Tuning a minibinder against a bacterial RNA ligase domain-containing protein

The starting design, a 71-residue helical minibinder, lays its first two helices against a bacterial RNA ligase domain-containing protein. All structures and outcomes here are computed predictions, untested by experiment.

Target sequence: MDGQGGKYPRTFHLPDSPGATSDDRIQQDLSWLDGELVVTEKLDGGNLTFTRDAMYARSLDSGTQPWDRPAKALWAMTAYRIPDDWRVCGESMWARRSIAYTDLPGVFIVFGIWDETDTLLGWDDTVDWAQRLELPVVPVLYRGGSLTEARAAWAGQRDLETSEGFVVRSAGRIPAKEFSHRLLKWVRAGHVRTDAAWRHRDDFPLNEFA

Starting binder: MLSPEDKVLEQLYRIMRKALRENDRDPSPSGRKRIISALRDFLEFFLSSNNSDSVRIIIELAKKFLKALKR

A model of the two together, with the target as the first chain:
């Protein structure tokens, strides 16, 4: 486990995730998804973490990249309301990558919050805290007890051209050591992350916002 | 119709205005420092956007910020 604050842990793929490559981790033991589940849309952006003291990318890079500048400004205005030793994790959506979004609620969209005990909050608490911080959360596509229905929910509400995929998680709190069993992703076939080509440029394309 | 830059700047303006109000109710040196840092980050974004409609928002925010710093 990374040290205090750490980065967002690696999310394992569902076994049927067509976007998984040989370098990705796949969770074969699905028995831990045995209670109430929440399925959220996996947004195509950058993984950022807000803490009371800092904003950083998943890799813990030191500088603020141009495509994260609006999120940095948002962080500076929000950080004082984040509890000590908590991590608010979200998708940075200013730059348009492989999917062009047309109605985003903001530049930073929360998908998880870790408390001081390195435990991911349950989904209800995540939504409550995001609202308190005035930050939007990722879309919820399903909530219920059936992994079969969870798998189907994304397909019934989204299509492959406009959505990267989904995340399925246990609805309750998830300690870090259980993360790779209780929170899994499904990624469309052929999905490509495209931020490398313009990493040092100021003229990258933008998404659209509400 | 607002550009994407203008929409994001308006959202950030509303959030900054709330932060200024909260600092006015319970002033502190650390609160003032956070507001100064937030304004710097906001201006960096504004300057990268090259959008003239945003000038009015910046001027109003700067006026409110300067009033808060006088105390």
């Amino acid at each position: 486990m990374d040290g205090q604050g750490g980065k967002y842990p690696r999310t394992f793929h569902l076994p049927d995730s067509p976007g998984a490559t040989s370098d990705d981790r796949i969770q074969q033991d699905l028995s831990w998804l045995d209670g109430e589940l929440v399925v959220t849309e996996k947004l195509d952006g950058g993984n950022l973490t807000f803490t009371r003291d800092a904003m950083y990318a998943r890799s813990l890079d030191s500088g603020t990249q141009p495509w994260d500048r609006p999120a940095k400004a948002l962080w500076a205005m929000t950080a004082y309301r984040i509890p000590d030793d908590w991590r608010v994790c979200g998708e940075s959506m200013w730059a348009r990558r492989s999917i062009a979004y047309t109605d985003l609620p903001g530049v930073f969209i929360v998908f998880g919050i870790w408390d001081e005990t390195d435990t991911l909050l349950g989904w209800d608490d995540t939504v409550d805290w995001a609202q308190r911080l005035e930050l939007p959360v990722v879309p919820v596509l399903y909530r219920g007890g059936s992994l079969t229905e969870a798998r189907a929910a994304w397909a019934g509400q989204r299509d492959l051209e406009t959505s990267e995929g989904f995340v399925v998680r246990s609805a309750g709190r998830i300690p870090a050591k259980e993360f790779s069993h209780r929170l899994l992703k499904w990624v469309r076939a052929g999905h490509v992350r495209t931020d490398a080509a313009w990493r040092h440029r100021d003229d990258f394309p933008l998404n659209e916002f509400a | 119709m607002l550009s994407p830059e203008d929409k994001v700047l308006e959202q950030l303006y509303r959030i900054m205005r709330k932060a200024l109000r909260e600092n006015d109710r319970d002033p502190s040196p650390s609160g003032r420092k956070r507001i100064i840092s937030a304004l710097r980050d906001f201006l960096e974004f504004f300057l990268s956007s090259n959008n003239s409609d945003s000038v009015r928002i910046i001027i109003e925010l700067a006026k409110k910020f300067l009033k808060a710093l006088k105390r």

Binder helix 1 runs from the target's loops, where V8 nestles against W94, V107 and F209, to a target helix, where binder L12, I15 and M16 gather around M77. Helix 2 lies alongside, with R34 on target Y80, F42 on target M77, and F45 on target P70 and W94. Each trial mutates the parent sequence, meaning the best binder so far.

Trial 1. Problem: Would the Q11->E + D41->L variant bind more weakly than the parent sequence, or more strongly? Solution: More weakly, the prediction says. In the parent, Q11 grazes target P105 and G106, while D41 rests against target K72 and A73. The mutations add a negative charge beside a loop and remove one beside a lysine. Either could be costly, but the variant has no reliable placement to show which.

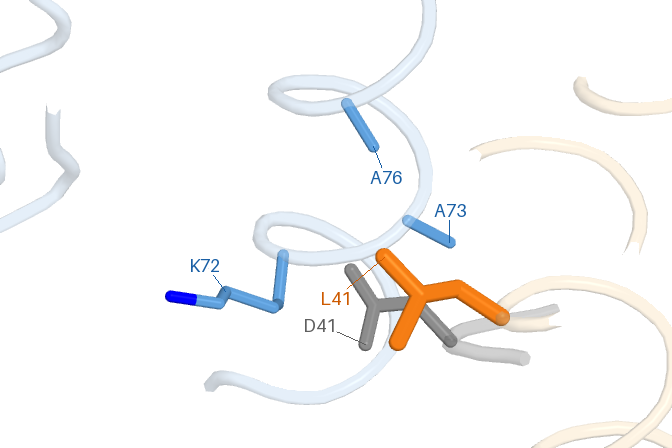
D41->L beside target K72, A73 and A76, with the old side chain gray, the new one orange and target residues blue. In every panel, a dashed line is a polar contact in that particular model; some don't hold up in repeat predictions, and the text doesn't count them.

Trial 2. Problem: Would V8->I + E10->L help or hurt the interaction? Solution: Hurt, and badly, as modelled. Binder E10 has no steady target contact, whereas V8 fits among target W94, V107 and F209. That niche may be too tight for isoleucine's extra carbon, although the variant cannot be placed with confidence and the paired mutation clouds the cause.

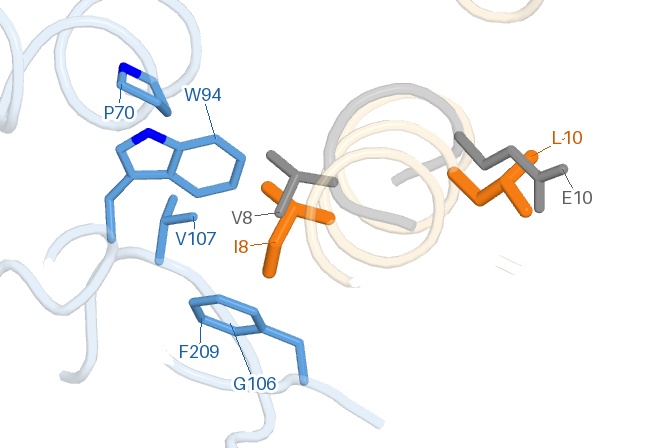
V8->I + E10->L, shown with target W94, V107 and F209.

Trial 3. Problem: Would A19->G + R34->E be a step backward? Solution: Yes, predicted binding worsens sharply. Binder R34 lies against target Y80, which binder A19 just brushes, and the variant finds no convincing pose. Glycine may loosen helix 1, and glutamate may cover the aromatic ring less well than arginine does.

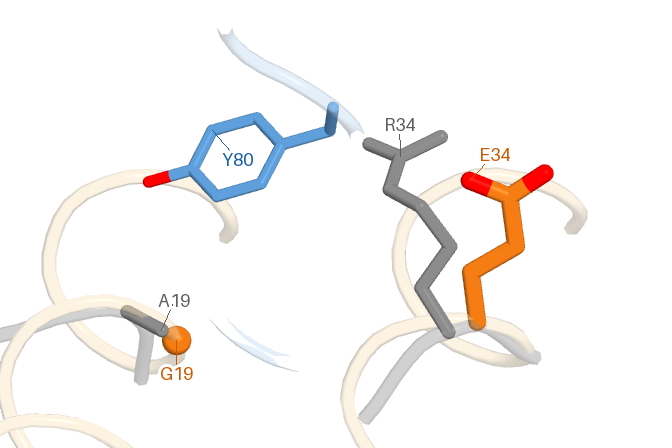
A19->G + R34->E near target Y80, with the variant laid onto the parent's pose.

Trial 4. Problem: Does E5->V + R34->W compromise binding relative to the parent sequence? Solution: No, it is a predicted improvement. Binder V5 keeps the contact with target W94, replacing a charge with a nonpolar surface. Where R34 meets only target Y80, W34 also lies against target A76 and M77 and hydrogen bonds to the A76 backbone. Both plausibly suit these hydrophobic patches, and both are carried forward.

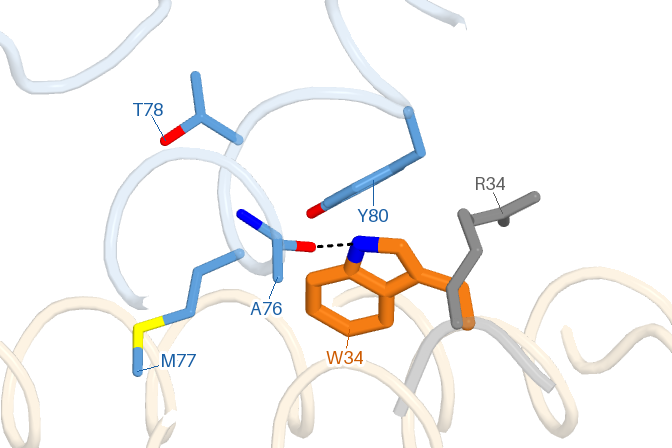
R34->W beside target A76, M77 and Y80.

Trial 5. Problem: Would D41->L + S49->Y bind more weakly than the new parent sequence, or more strongly? Solution: Weaker binding is expected. In this parent, D41 forms a salt bridge with target K72. Leucine still touches K72 and A73 but cannot pair with the charge. Binder Y49 reaches target W94, whereas S49 has no steady partner. With a loss and a gain together, the contacts leave the cause unsettled.

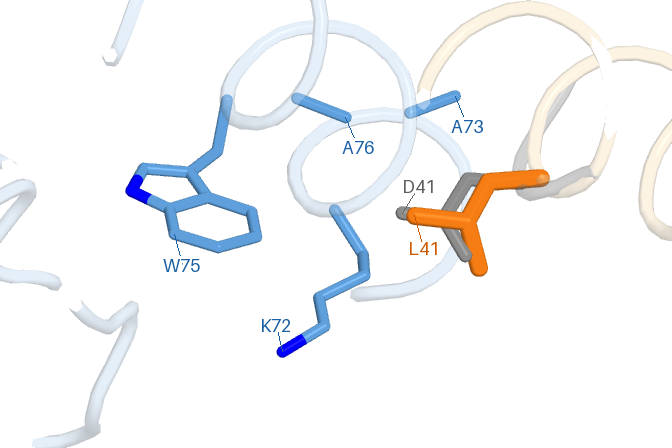
D41->L among target K72, A73, W75 and A76.

Trial 6. Problem: Would K7->R + D41->P help or hurt? Solution: Hurt, by prediction. Binder R7 keeps lysine's hydrogen bond to the target F209 backbone and adds one to that of A210. Binder P41 stays against target K72, A73 and A76 but gives up the salt bridge. Proline also lacks the backbone NH that a helix relies on, so it may strain helix 2.

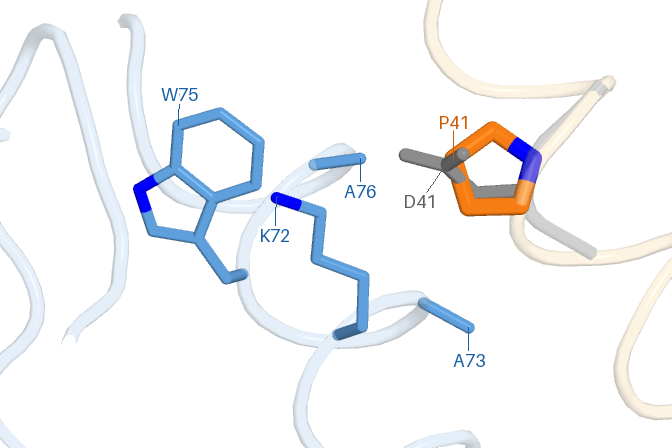
D41->P next to target K72, A73 and A76.

Trial 7. Problem: Would V8->E + F45->Q set this binder back? Solution: Yes, modelled binding is far worse. Binder V8 and F45 both press on target W94, from different helices, and without them no dependable pose emerges. Polar side chains probably pay to shed water here and find little to bond with in return.

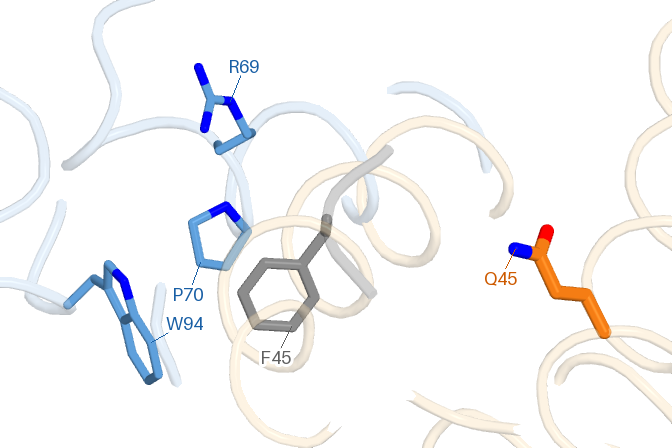
F45->Q near target P70 and W94, with the variant overlaid on the parent's pose.

Trial 8. Problem: Does K7->R + A19->S compromise binding? Solution: Yes, computed binding suffers. Binder R7 hydrogen bonds to the backbone of target A210 instead of F209, and S19 trades alanine's packing on target Y80 for a hydrogen bond. The binder also shifts: P4 gains target W94 and L206, and Q11 gains target L74, but V5 leaves target W94, V8 leaves target F209, and E22 loses its bond to target Y80. The new contacts apparently do not repay the lost ones.

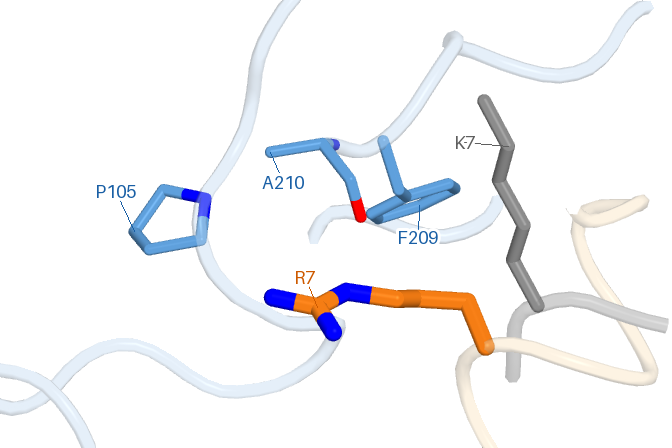
K7->R beside target F209 and A210.

Trial 9. Problem: Would P4->K + S37->Y make binding weaker or stronger? Solution: Much weaker, as predicted. Binder P4 only skims target W94, L206, N207 and F209, and S37 only skims target A76. Larger side chains might crowd these edges, but the variant's placement is too uncertain for contacts to explain the drop.

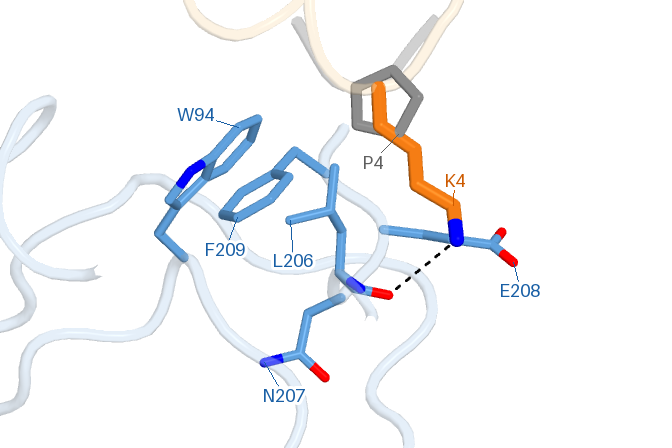
P4->K near target W94, L206, N207 and F209.

Trial 10. Problem: Would Q11->F + F45->Y help or hurt the interaction? Solution: They are expected to hurt it greatly. Binder Q11 hydrogen bonds to the backbone of target P105, which a phenylalanine side chain cannot do. Tyrosine adds a hydroxyl where binder F45 meets target P70 and W94. Either might spoil the fit, and there is no trustworthy pose to decide between them.

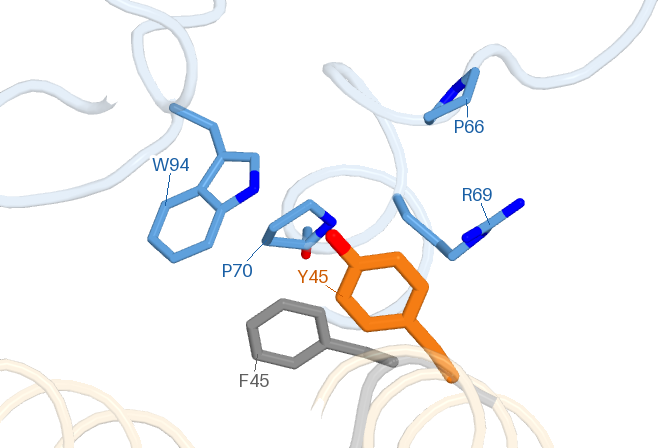
F45->Y near target R69, P70 and W94, with the variant superimposed on the parent's pose.

Trial 11. Problem: Would I15->R + A19->M be a step backward? Solution: No, a large predicted step forward. Binder I15 touches only target M77. R15 lays its long stem along target L74 and M77, hydrogen bonds to T78 and the backbones of L133 and E134, and forms a salt bridge with E134. These partners seem to outweigh the like charge of nearby target R81. Binder M19 keeps alanine's contact with target Y80 and adds M77, while binder W34 exchanges target M77 and its A76 hydrogen bond for contact with A79. Both mutations join the parent sequence.

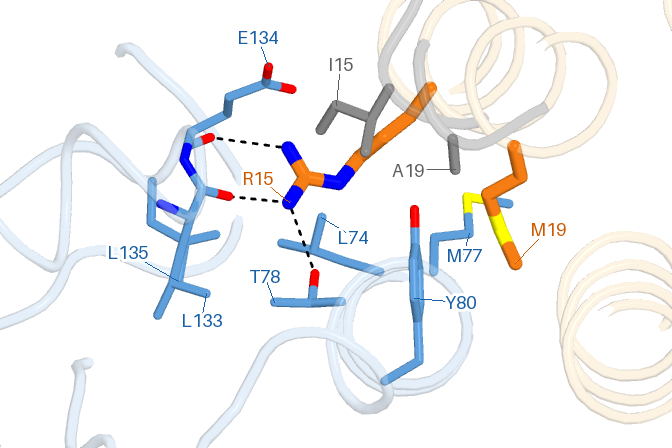
I15->R + A19->M among target L74, M77, T78, Y80, L133 and E134.

Trial 12. Problem: Does D41->Q + F42->E compromise binding relative to this new parent? Solution: Yes, severely, according to the prediction. Glutamine cannot keep binder D41's salt bridge with target K72, and glutamate puts a charge where binder F42 covers target M77. The variant has no credible pose, perhaps because that hydrophobic center tolerates an acid poorly.

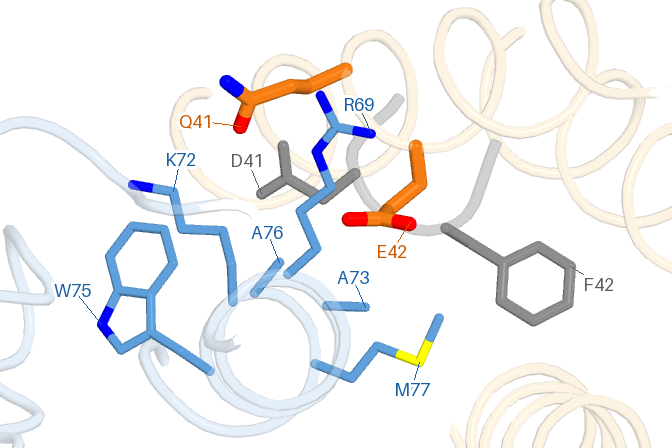
D41->Q + F42->E with target K72, A73, A76 and M77.

Trial 13. Problem: Would the P4->S + D41->L variant bind more weakly or more strongly? Solution: Probably neither; the predictions are roughly equal. Binder S4 retains proline's contact with target F209 and hydrogen bonds to the N207 backbone. Binder L41 loses the salt bridge but lies against target K72, A73 and W75. The gains may offset the loss, or all may be small. The parent sequence stays.

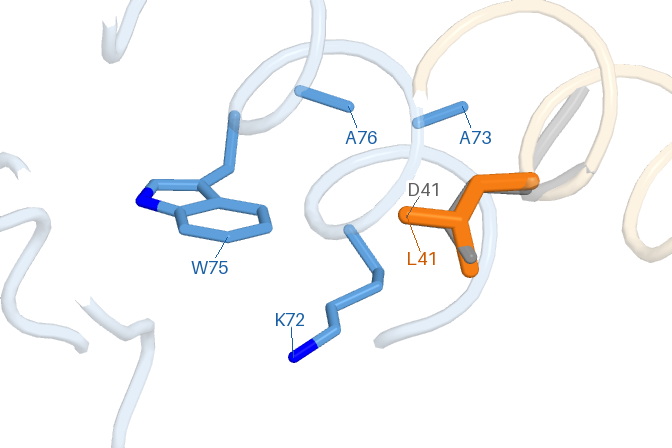
D41->L alongside target K72, A73 and W75.

Trial 14. Problem: Would P4->A + R15->I help or hurt? Solution: Hurt, by a wide computed margin. Binder A4 touches target F209 just as proline does. I15, however, keeps only target M77, giving up L74 and the polar network with T78, L133 and E134. A new salt bridge from binder E22 to target R81 does not rescue it. Since binder M19 is still present, this points to R15 as important, though the change at position 4 prevents a clean test.

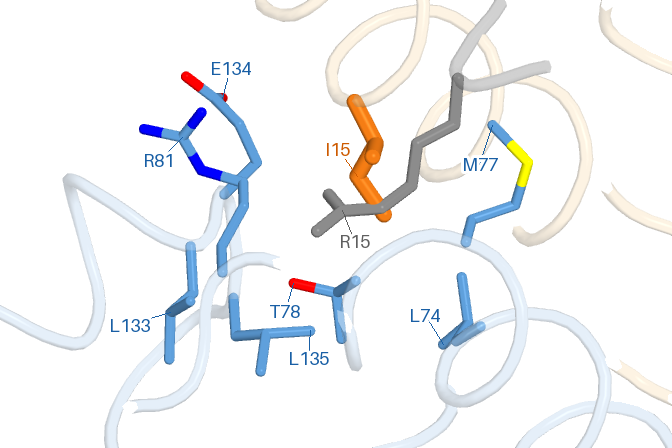
R15->I amid target M77, T78, R81, L133 and E134.

Trial 15. Problem: Would D41->L + V55->A be a step backward? Solution: No, the prediction is more like standing still. Binder position 55, on helix 3, has no lasting target contact with either side chain. L41 again trades the salt bridge with target K72 for contact with target W75, suggesting that this parent can spare the bridge. Neither mutation is kept.

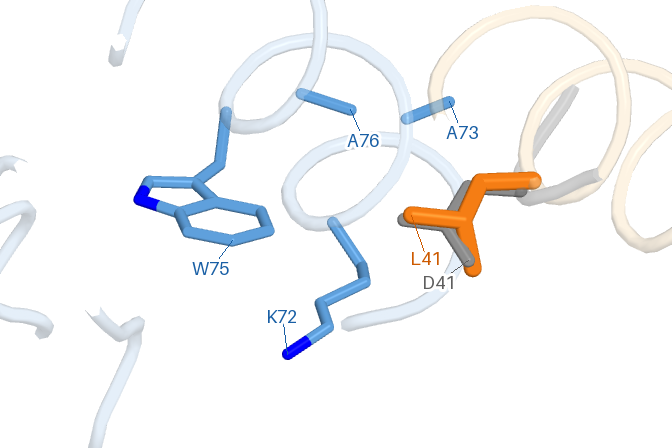
D41->L facing target K72, A73, W75 and A76.

Trial 16. Problem: Does P4->S + S37->L compromise binding? Solution: No, it about matches the parent sequence in predicted binding. Binder S4 again bonds to the target N207 backbone, and L37 rests on target W75 and A76, where serine hardly reaches A76. Binder R40 now sits near target K72, and their repulsion may cancel any gain. The parent is retained.

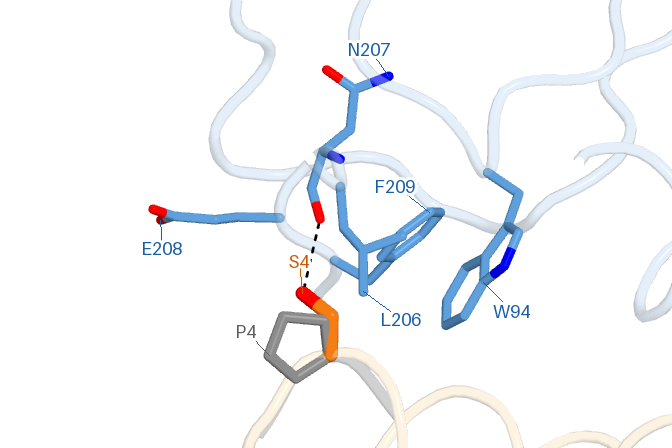
P4->S close to target N207 and F209.

The best design overall comes from trial 11. It carries E5->V + I15->R + A19->M + R34->W and is predicted to bind far better than the start.

Final binder: MLSPVDKVLEQLYRRMRKMLRENDRDPSPSGRKWIISALRDFLEFFLSSNNSDSVRIIIELAKKFLKALKR

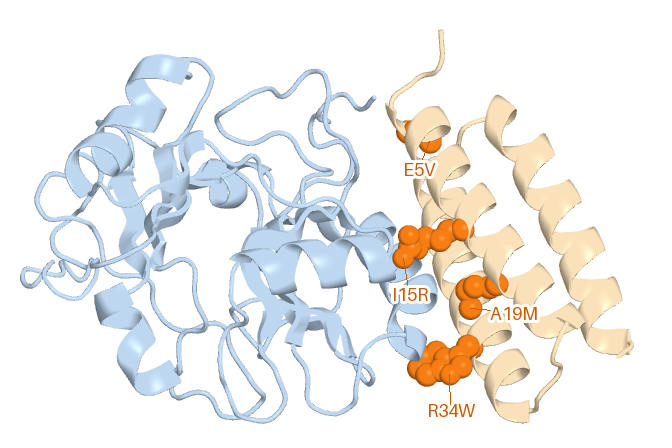
The final complex, with the target pale blue, the binder pale orange and side chains that differ from the start as orange spheres.

The predictions favor a binder that covers two hydrophobic patches. Around target W94, that means valines at binder positions 5 and 8 and phenylalanine at 45. Along the target helix bearing M77 and Y80, it means binder L12, M16, M19, W34 and F42. They also favor arginine at binder position 15, long enough to cross nonpolar surface and reach target T78, L133 and E134. Polar contacts line the rim: binder K7 to the target F209 backbone, K18 to target E134, and E22 to target Y80.

In the final background, serine at binder position 4 and leucine at 37 or 41 appear tolerated, though their extra contacts bring no clear gain. The predictions disfavor variants with acids at 8, 34 or 42, slightly enlarged side chains at 8 or 45, replacements for Q11, or glycine or proline within the contacting helices. Because mutations come in pairs throughout, each of these single-position lessons remains an inference.